# Fitting a nanobody to a DUF1858 protein

The surface this nanobody covers is mostly helical, with a cluster of glutamates, a small hydrophobic patch, and a stretch bearing histidines and an arginine. It belongs to a DUF1858 domain-containing protein from Mycoplasmatota.

Target sequence: MTNISIHTSLAELIKTYPEIKEILLSLGYEKIESPLILKTVGRLMTLNKFSELNDISMEHLKNVFARHGFTLT

Starting nanobody: QVQLVESGGGLVQAGGSLRLSCAASGIISKIAVLAWYRQDPGKQRALVARIYSRGLTKYDDSVKGRFTISRDNAKNTVHLQMNSLKPEDTAVYYCNADDPRRDIEYWGQGTQVTVSS

Modelled complex:
Amino acid sequence: MTNISIHTSLAELIKTYPEIKEILLSLGYEKIESPLILKTVGRLMTLNKFSELNDISMEHLKNVFARHGFTLT
Amino acid sequence: QVQLVESGGGLVQAGGSLRLSCAASGIISKIAVLAWYRQDPGKQRALVARIYSRGLTKYDDSVKGRFTISRDNAKNTVHLQMNSLKPEDTAVYYCNADDPRRDIEYWGQGTQVTVSS
């Protein structure tokens, strides 16, 4: 289990843990495939904001990420 | 509803190879995450290999270099090529499909792999 903050930018998370990009794709966030989006929006986007903007509950995100070895804090 | 059916298990001598196959009897999302787990008696299921929708793979350290996970979205299947098998690889192997968007997992019934010394 690896702890990650819901307030860390997606760009930073993906740099450290590349599988997070794949998890986001599997959640339906196809924009994350774009290097341009990752370099721009990805620096400002966080899992907390992703949850709000995509109407995915934090409980849902916690369950998914836990199955992939991540504890959201 | 999705049902997963494993095949390809059996008895093999140490150093041998097996190829596990898992077929889905329903529609699995192309973005679903597919995996193989193993279960030893009295223990929880443990990840062996995982393959993401774009082909990124993750392996347990004990199988790296010996096992290869692959998926065929057209045939709705996932495979585990198991080479250089050791007696400690003996376990029940389960196919898993994870649909993160729906927060749902599907499990197969398992296939026995037995590696004799």
């Amino acid at each position: 289990m690896t702890n990650i903050s819901i307030h860390t930018s997606l760009a930073e998370l993906i740099k450290t843990y590349p599988e997070i990009k794949e998890i986001l794709l599997s959640l339906g966030y196809e924009k994350i495939e774009s290097p341009l989006i990752l370099k721009t929006v990805g620096r400002l986007m966080t899992l907390n904001k992703f949850s709000e903007l995509n109407d995915i509950s934090m409980e849902h995100l916690k369950n998914v990420f836990a199955r992939h070895g991540f504890t959201l804090t | 509803q999705v049902q997963l059916v494993e095949s390809g298990g059996g008895l093999v001598q140490a150093g041998g190879s097996l190829r596990l196959s898992c077929a889905a009897s329903g529609i699995i999302s192309k973005i679903a995450v597919l995996a193989w787990y193993r279960q030893d008696p009295g223990k929880q299921r443990a990840l062996v290999a995982r393959i993401y929708s774009r082909g990124l793979t993750k392996y347990d350290d004990s199988v790296k270099g010996r096992f290869t996970i692959s998926r065929d979205n057209a045939k709705n299947t996932v495979h585990l090529q198991m080479n250089s098998l050791k007696p400690e690889d003996t376990a029940v192997y389960y196919c898993n499909a994870d649909d993160p968007r729906r927060d749902i997992e599907y499990w197969g019934q398992g296939t026995q792999v037995t590696v004799s010394s």

All structures and outcomes here are computed predictions, not measurements. Each variant is built from the best design so far, called the reference, and compared with it. Numbering is sequential along each chain, and residues belong to the nanobody unless identified as the target's.

## Tyr52→Phe and Leu56→Tyr

In CDR2, Tyr52 hydrogen-bonds to target His68, while Leu56 rests on target Glu19 and Glu22. Agree or disagree that these swaps make a better binder?

Disagree; predicted binding is about equal, so the reference stays. Phe52 loses the hydrogen bond but adds contact with target Glu19 and Ile23, and Tyr56 keeps leucine's partners. The hydroxyl at 52 seems dispensable here.

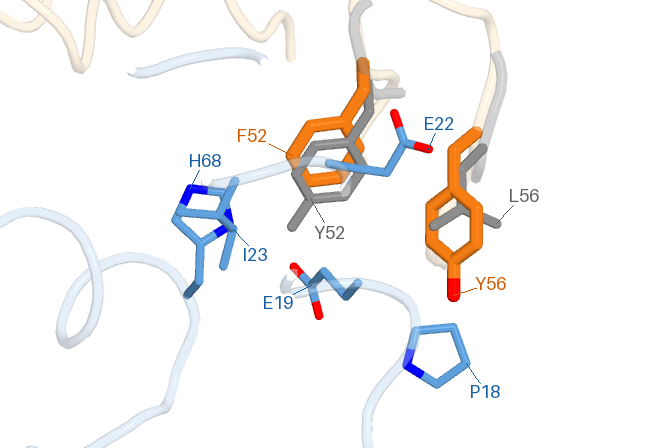
Tyr52→Phe and Leu56→Tyr near target Glu19, Glu22 and His68, with old side chains gray, new ones orange and target residues blue. Each close-up shows one of several predicted models, with close polar atoms joined by dashes; the description keeps to bonds found in a majority of the models.

## Ile31→Asn and Asp103→Glu

Ile31 in CDR1 touches target Ser26. Asp103 in CDR3 contacts target His60, hydrogen-bonds to target Asn63 and pairs with target Arg67. Are these swaps positive, negative or null for affinity?

Null, the prediction suggests, and neither is kept. Glu103 retains only target His60, while Asn31 hydrogen-bonds to target Glu30, possibly offsetting the loss.

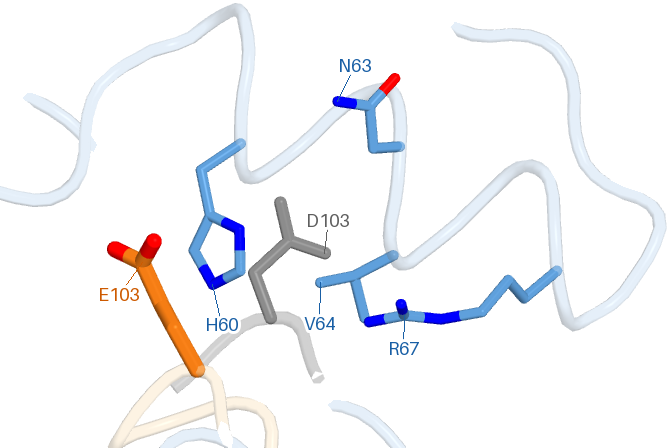
Asp103→Glu beside target His60, Asn63 and Arg67.

## Tyr52→Leu, Ser53→Met, Arg54→Ser and Asp103→Glu

Tyr52 lies against target Glu22 and His68, Ser53 grazes target Ser26, Arg54 meets target Leu25 and Glu33, and Asp103 pairs with target Arg67. What do these swaps do to the complex?

They are predicted to weaken it greatly. The nanobody shifts, bringing Leu52 and Ser54 to target Glu30, while Glu103 touches only target His60. The original CDR2 side chains may help set the orientation.

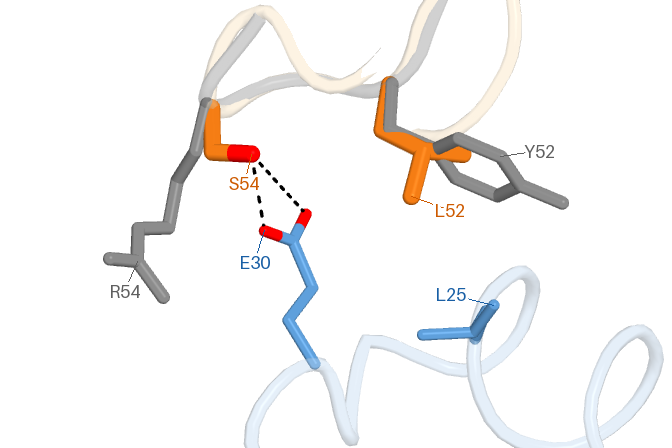
Tyr52→Leu and Arg54→Ser near target Leu25 and Glu30, with the old binder laid onto the new pose.

## Ile31→Thr, Arg50→Trp, Asp98→Gln and Pro100→Phe

Ile31 touches target Ser26, Arg50 and Asp98 engage target Arg67 and His68, and Pro100 covers target Ser26, Leu27 and Val64. Agree or disagree that this variant binds better?

Disagree; predicted binding is far worse. Trp50 and Phe100 both reach target Arg67 and His68, but Gln98 reduces a salt bridge to a hydrogen bond. Lost charge pairing or added bulk could be responsible.

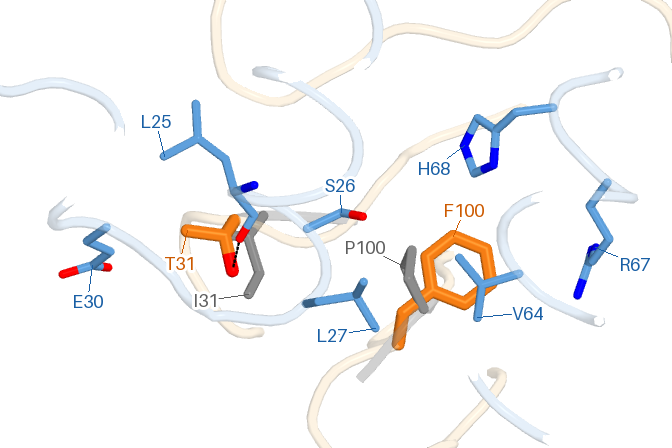
Pro100→Phe and Ile31→Thr near target Leu25, Ser26, Leu27 and Val64.

## Arg50→Asp and Arg101→Phe

Arg50 hydrogen-bonds to the backbone of target Arg67, and Arg101 leans on target Leu27. Is this pair positive, negative or null for affinity?

Strongly negative, by prediction. No reliable binding pose emerges, so contacts cannot explain it, though Asp50 might repel nearby target Glu19.

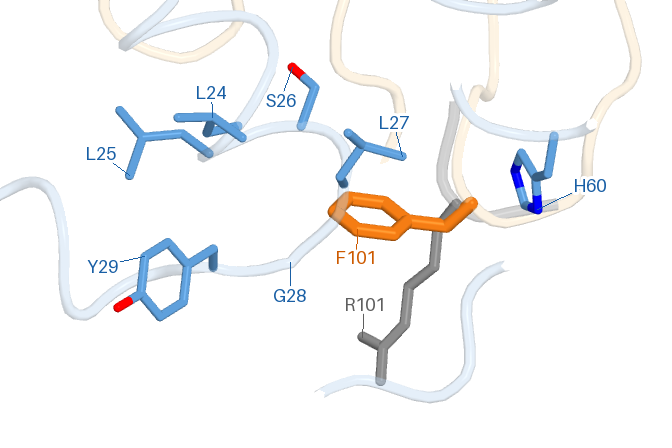
Arg101→Phe near target Leu27 and Gly28, with the variant laid onto the reference pose.

## Arg54→Lys and Arg101→Lys

Arg54 touches target Leu25 and Glu33, close to the like charge of target Lys21. Arg101 rests on target Leu27. What do lysines do to the strength of the complex?

They strengthen it in the prediction, making this the new reference. Lys54 forms a salt bridge with target Glu33 and avoids target Lys21, while Lys101 adds a backbone hydrogen bond to target Ser26. Either could explain the gain.

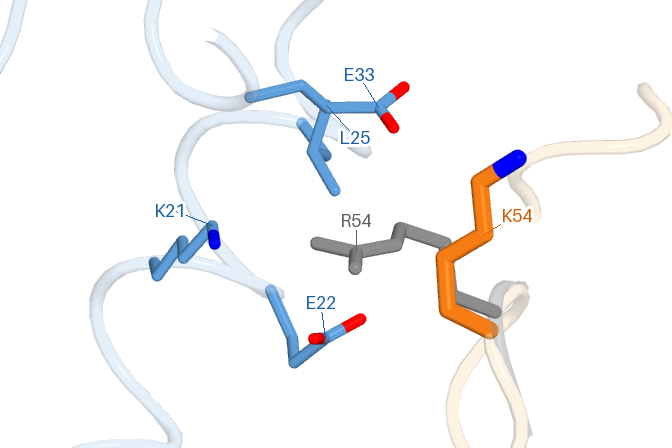
Arg54→Lys among target Lys21, Leu25 and Glu33.

## Asp98→Tyr and Pro100→Ala

In CDR3, Asp98 bonds with target Arg67 and His68, and Pro100 covers target Leu27 and Val64. Agree or disagree that these swaps improve binding?

Disagree; the variant is expected to bind worse. Ala100 keeps proline's partners, but Tyr98 only rests against target Val64 and Arg67, and Asp103 also loses its salt bridge. Losing these charge pairs probably hurts, although Glu105 gains one.

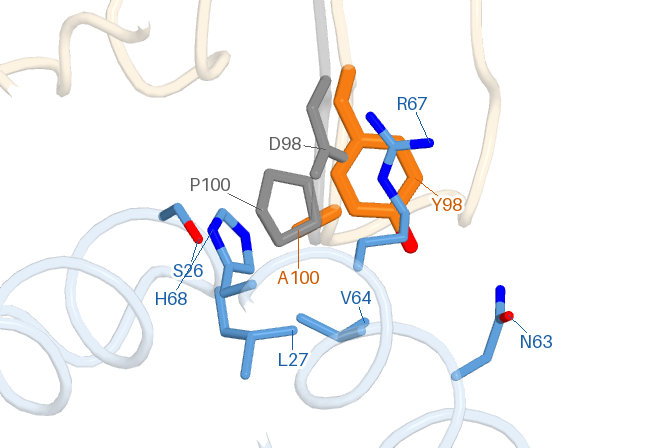
Asp98→Tyr and Pro100→Ala near target Leu27, Val64 and Arg67.

## Tyr52→Phe, Lys58→Arg, Asp103→Leu and Glu105→Tyr

Tyr52 bonds to target His68, Lys58 pairs with target Glu19, and Asp103 and Glu105 meet target Arg67. Positive, negative or null for affinity?

The computed effect is strongly negative, with no dependable pose. Since Phe52 is tolerated in an earlier variant, suspicion falls on the other swaps, particularly the removal of acids beside target Arg67.

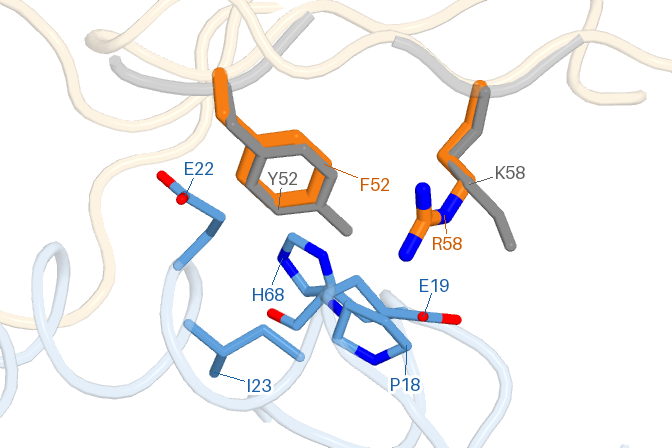
Tyr52→Phe and Lys58→Arg near target Glu19 and His68, with the variant laid onto the reference pose.

## Tyr52→Val and Ser53→Val

Tyr52 spans target Glu19, Glu22 and His68, while Ser53 brushes target Glu22 and Ser26. How do valines affect the strength of the complex?

They are predicted to weaken it sharply, leaving the nanobody's placement uncertain. Valine may be too short to replace the ring, or adjacent branched residues may distort the loop.

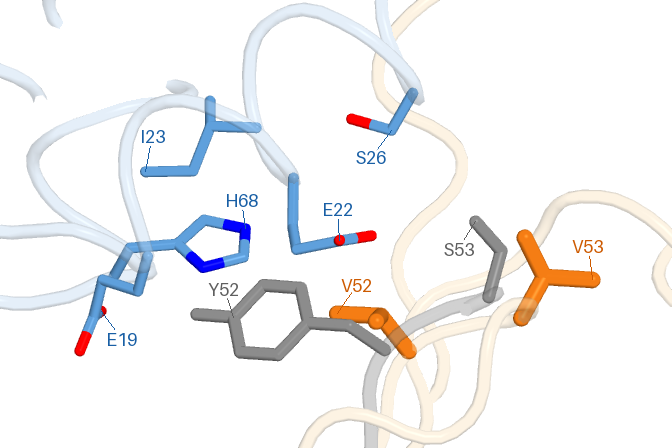
Tyr52→Val and Ser53→Val near target Glu22, Ser26 and His68.

## Ile31→Asp and Asp103→Glu

Ile31 sits on target Ser26, and Asp103 bonds with target Asn63 and Arg67. Agree or disagree that this variant beats the reference?

Disagree; modelled binding is far worse. Glu103 again keeps only target His60, and Asp31 lands near target Glu30. Glu103 is tolerated alongside neutral Asn31 on the earlier reference, so repulsion at 31 is the likely problem.

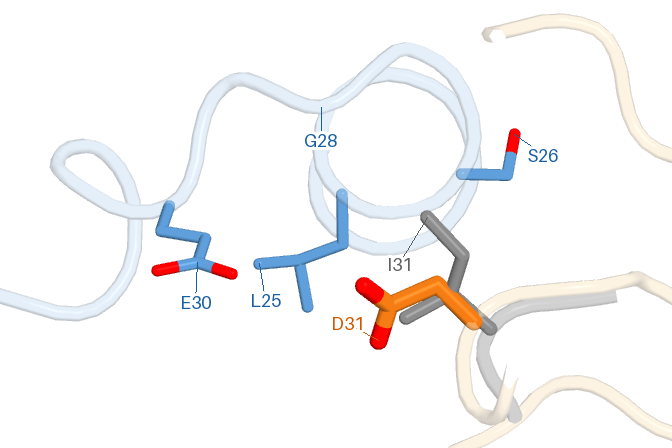
Ile31→Asp beside target Ser26 and Glu30.

## Val33→Ile and Pro100→Thr

Val33 in CDR1 touches target His68, and Pro100 covers target Ser26, Leu27 and Val64. Would you rate these swaps positive, negative or null for affinity?

Positive, the prediction says, and both enter the reference. Ile33 additionally reaches target Ser26, and Thr100 hydrogen-bonds to that serine while keeping proline's contacts. A closer fit there plausibly helps.

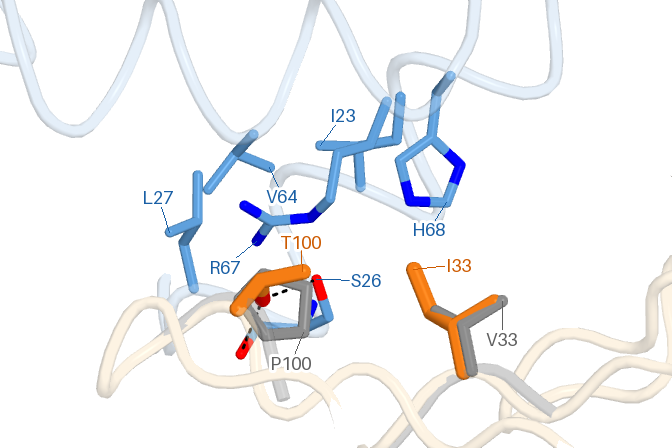
Val33→Ile and Pro100→Thr around target Ser26, Leu27 and His68.

## Ile31→His, Leu56→Lys, Lys58→His and Asp103→Leu

Ile31 touches target Ser26, Leu56 and Lys58 meet target Glu19, and Asp103 pairs with target Arg67. What happens to the strength of the complex?

It falls steeply in the prediction. His31 gains hydrogen bonds, but Lys56 and His58 leave target Glu19, and Leu103 cannot pair with target Arg67. The lost salt bridges probably outweigh the gains.

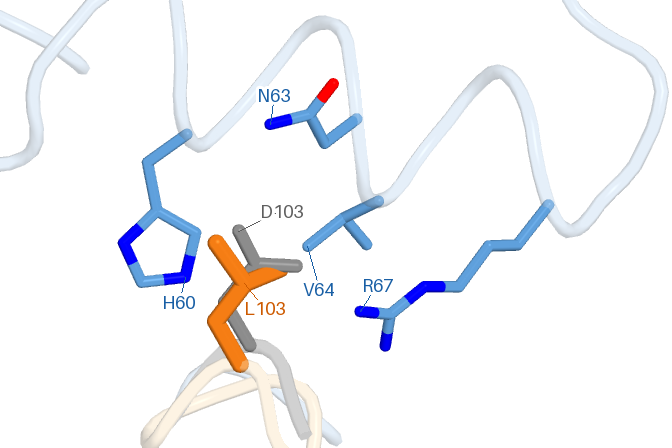
Asp103→Leu beside target His60, Asn63 and Arg67.

## Ile31→Leu, Lys54→Arg, Leu56→Ser and Thr100→Leu

Ile31 and Thr100 contact target Ser26, Lys54 pairs with target Glu33, and Leu56 lies on target Glu19 and Glu22. Agree or disagree that this variant binds better?

Agree; it is predicted to bind better and becomes the reference. Leu100 extends to target Ile23, Arg54 pairs with target Glu30 and Glu33, Ser56 hydrogen-bonds to target Glu22, and Leu31's backbone bonds to target Ser26. Fuller hydrophobic packing and polar partners for the acids may both contribute, but no swap is isolated.

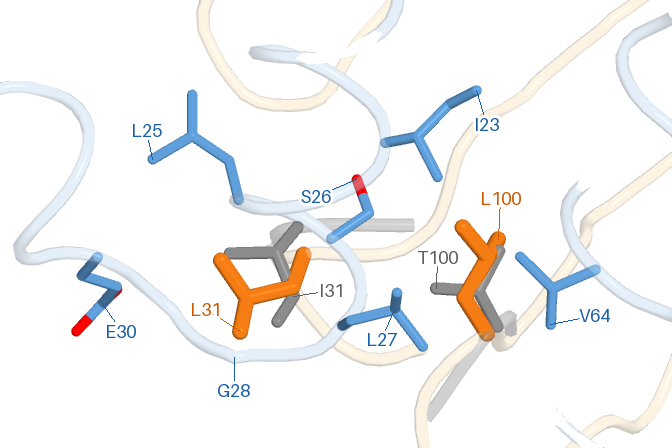
Thr100→Leu and Ile31→Leu near target Ile23, Ser26, Leu27 and Val64.

## Arg50→Ser, Asp98→Tyr, Lys101→Val and Asp103→Asn

Arg50 now pairs with target Glu19, both aspartates pair with target Arg67, and Lys101 touches target Leu27 and Gly28. Positive, negative or null for affinity?

Strongly negative, as computed, with no trustworthy pose to inspect. Removing charges that face both the acidic and basic regions is a plausible cause.

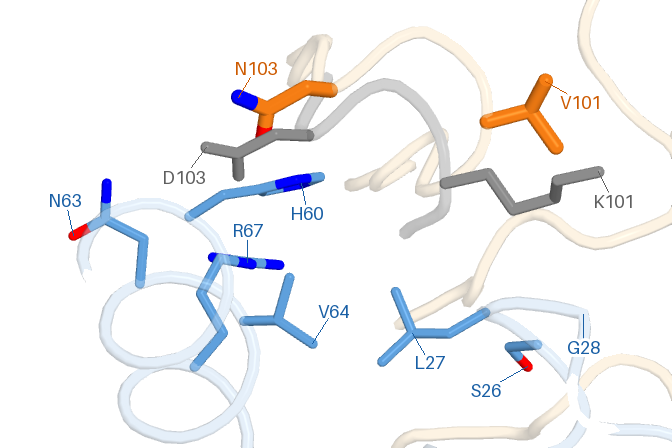
Asp103→Asn and Lys101→Val near target Leu27, Asn63 and Arg67.

## Ile33→Asn and Arg50→Ala

Both original residues touch target His68, and Arg50 also pairs with target Glu19. What do these swaps do to the complex?

They are expected to weaken it greatly. The pose is too uncertain to explain why, but lost packing and lost charge are both candidates.

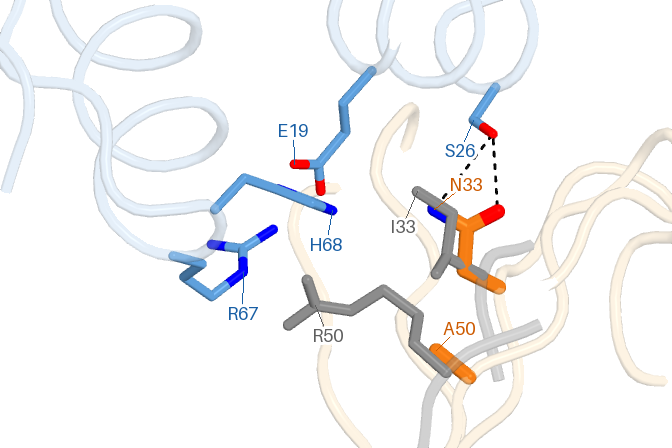
Ile33→Asn and Arg50→Ala near target Glu19, Ser26 and His68.

## Arg50→Lys and Ser53→Glu

Arg50 links target Glu19 and His68, while Ser53 skims target Leu25 and Ser26. Agree or disagree that this makes a better binder?

Disagree; predicted binding is about equal, and the reference stands. Lys50 keeps the salt bridge and hydrogen-bonds to target His68, while Glu53 makes no lasting contact. Either positive side chain appears to serve at 50.

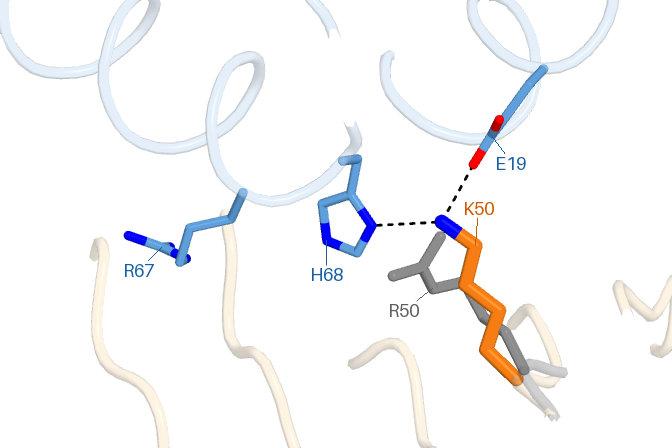
Arg50→Lys near target Glu19, Arg67 and His68.

## Ile33→Thr and Lys101→Ser

Ile33 spans target Ser26 and His68, and Lys101 lies along target Leu27 and Gly28. Are these swaps positive, negative or null for affinity?

Negative, by prediction. Thr33 loses target Ser26 and Ser101 loses target Gly28. Their shorter reach may cost more than new contacts elsewhere with target His68 recover.

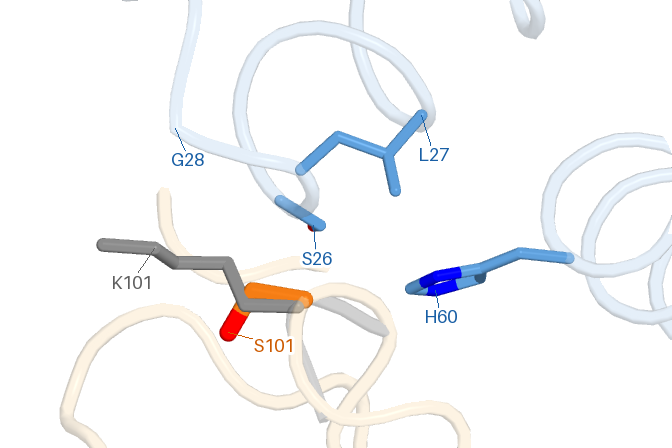
Lys101→Ser beside target Leu27 and Gly28.

## Leu100→Glu and Glu105→Asp

Leu100 nestles against target Ile23, Leu27 and Val64, and Glu105 touches target Arg67. What does this pair do to the strength of the complex?

It greatly weakens the modelled complex. Glu100 hydrogen-bonds to target His68 but loses target Ile23, and Asp105 scarcely reaches target Arg67. Placing a charge on the hydrophobic patch is probably costly.

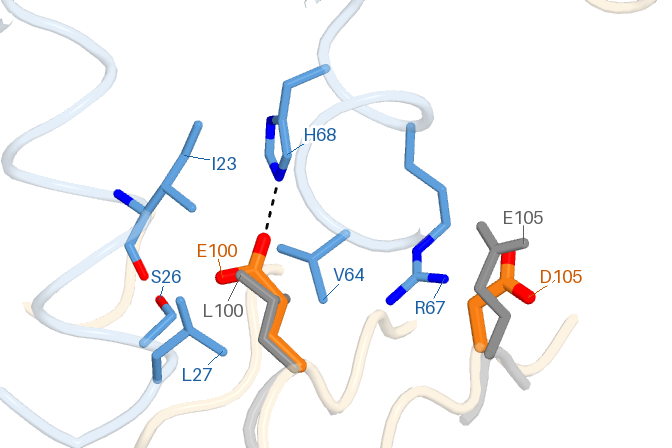
Leu100→Glu and Glu105→Asp near target Ile23, Leu27, Val64 and Arg67.

## The final design and what the target wants

The best design carries Ile31→Leu, Val33→Ile, Leu56→Ser, Pro100→Leu and Arg101→Lys, with position 54 back at arginine. It is predicted to bind far better than the start, with a confidently modelled interface.

Final sequence: QVQLVESGGGLVQAGGSLRLSCAASGIISKLAILAWYRQDPGKQRALVARIYSRGSTKYDDSVKGRFTISRDNAKNTVHLQMNSLKPEDTAVYYCNADDLKRDIEYWGQGTQVTVSS

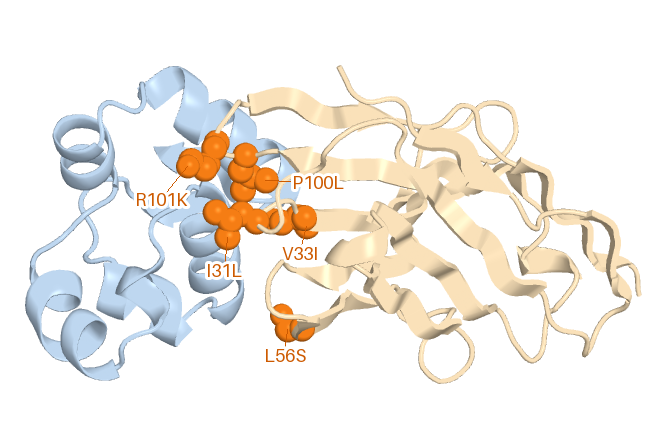
The final complex, with the target pale blue, the nanobody pale orange and side chains that differ from the start as orange spheres.

The predictions favor matching each region's chemistry, though combined swaps leave individual contributions uncertain. The acidic region suits positive and polar partners: arginine or lysine at 50 and Lys58 for target Glu19, arginine or lysine at 54 for target Glu33, and Ser56 for target Glu22. Target Arg67 suits acids, chiefly Asp98, supported by Asp103 and Glu105.

For packing, the predictions favor leucine at 100 against target Ile23, Leu27 and Val64, an aromatic ring at 52, Leu31 and Ile33 on target Ser26, and a long side chain such as lysine at 101. They argue against variants that put an acid at 31 or 100, remove the positive charge at 50, lose the ring at 52, or neutralize 98 or 103.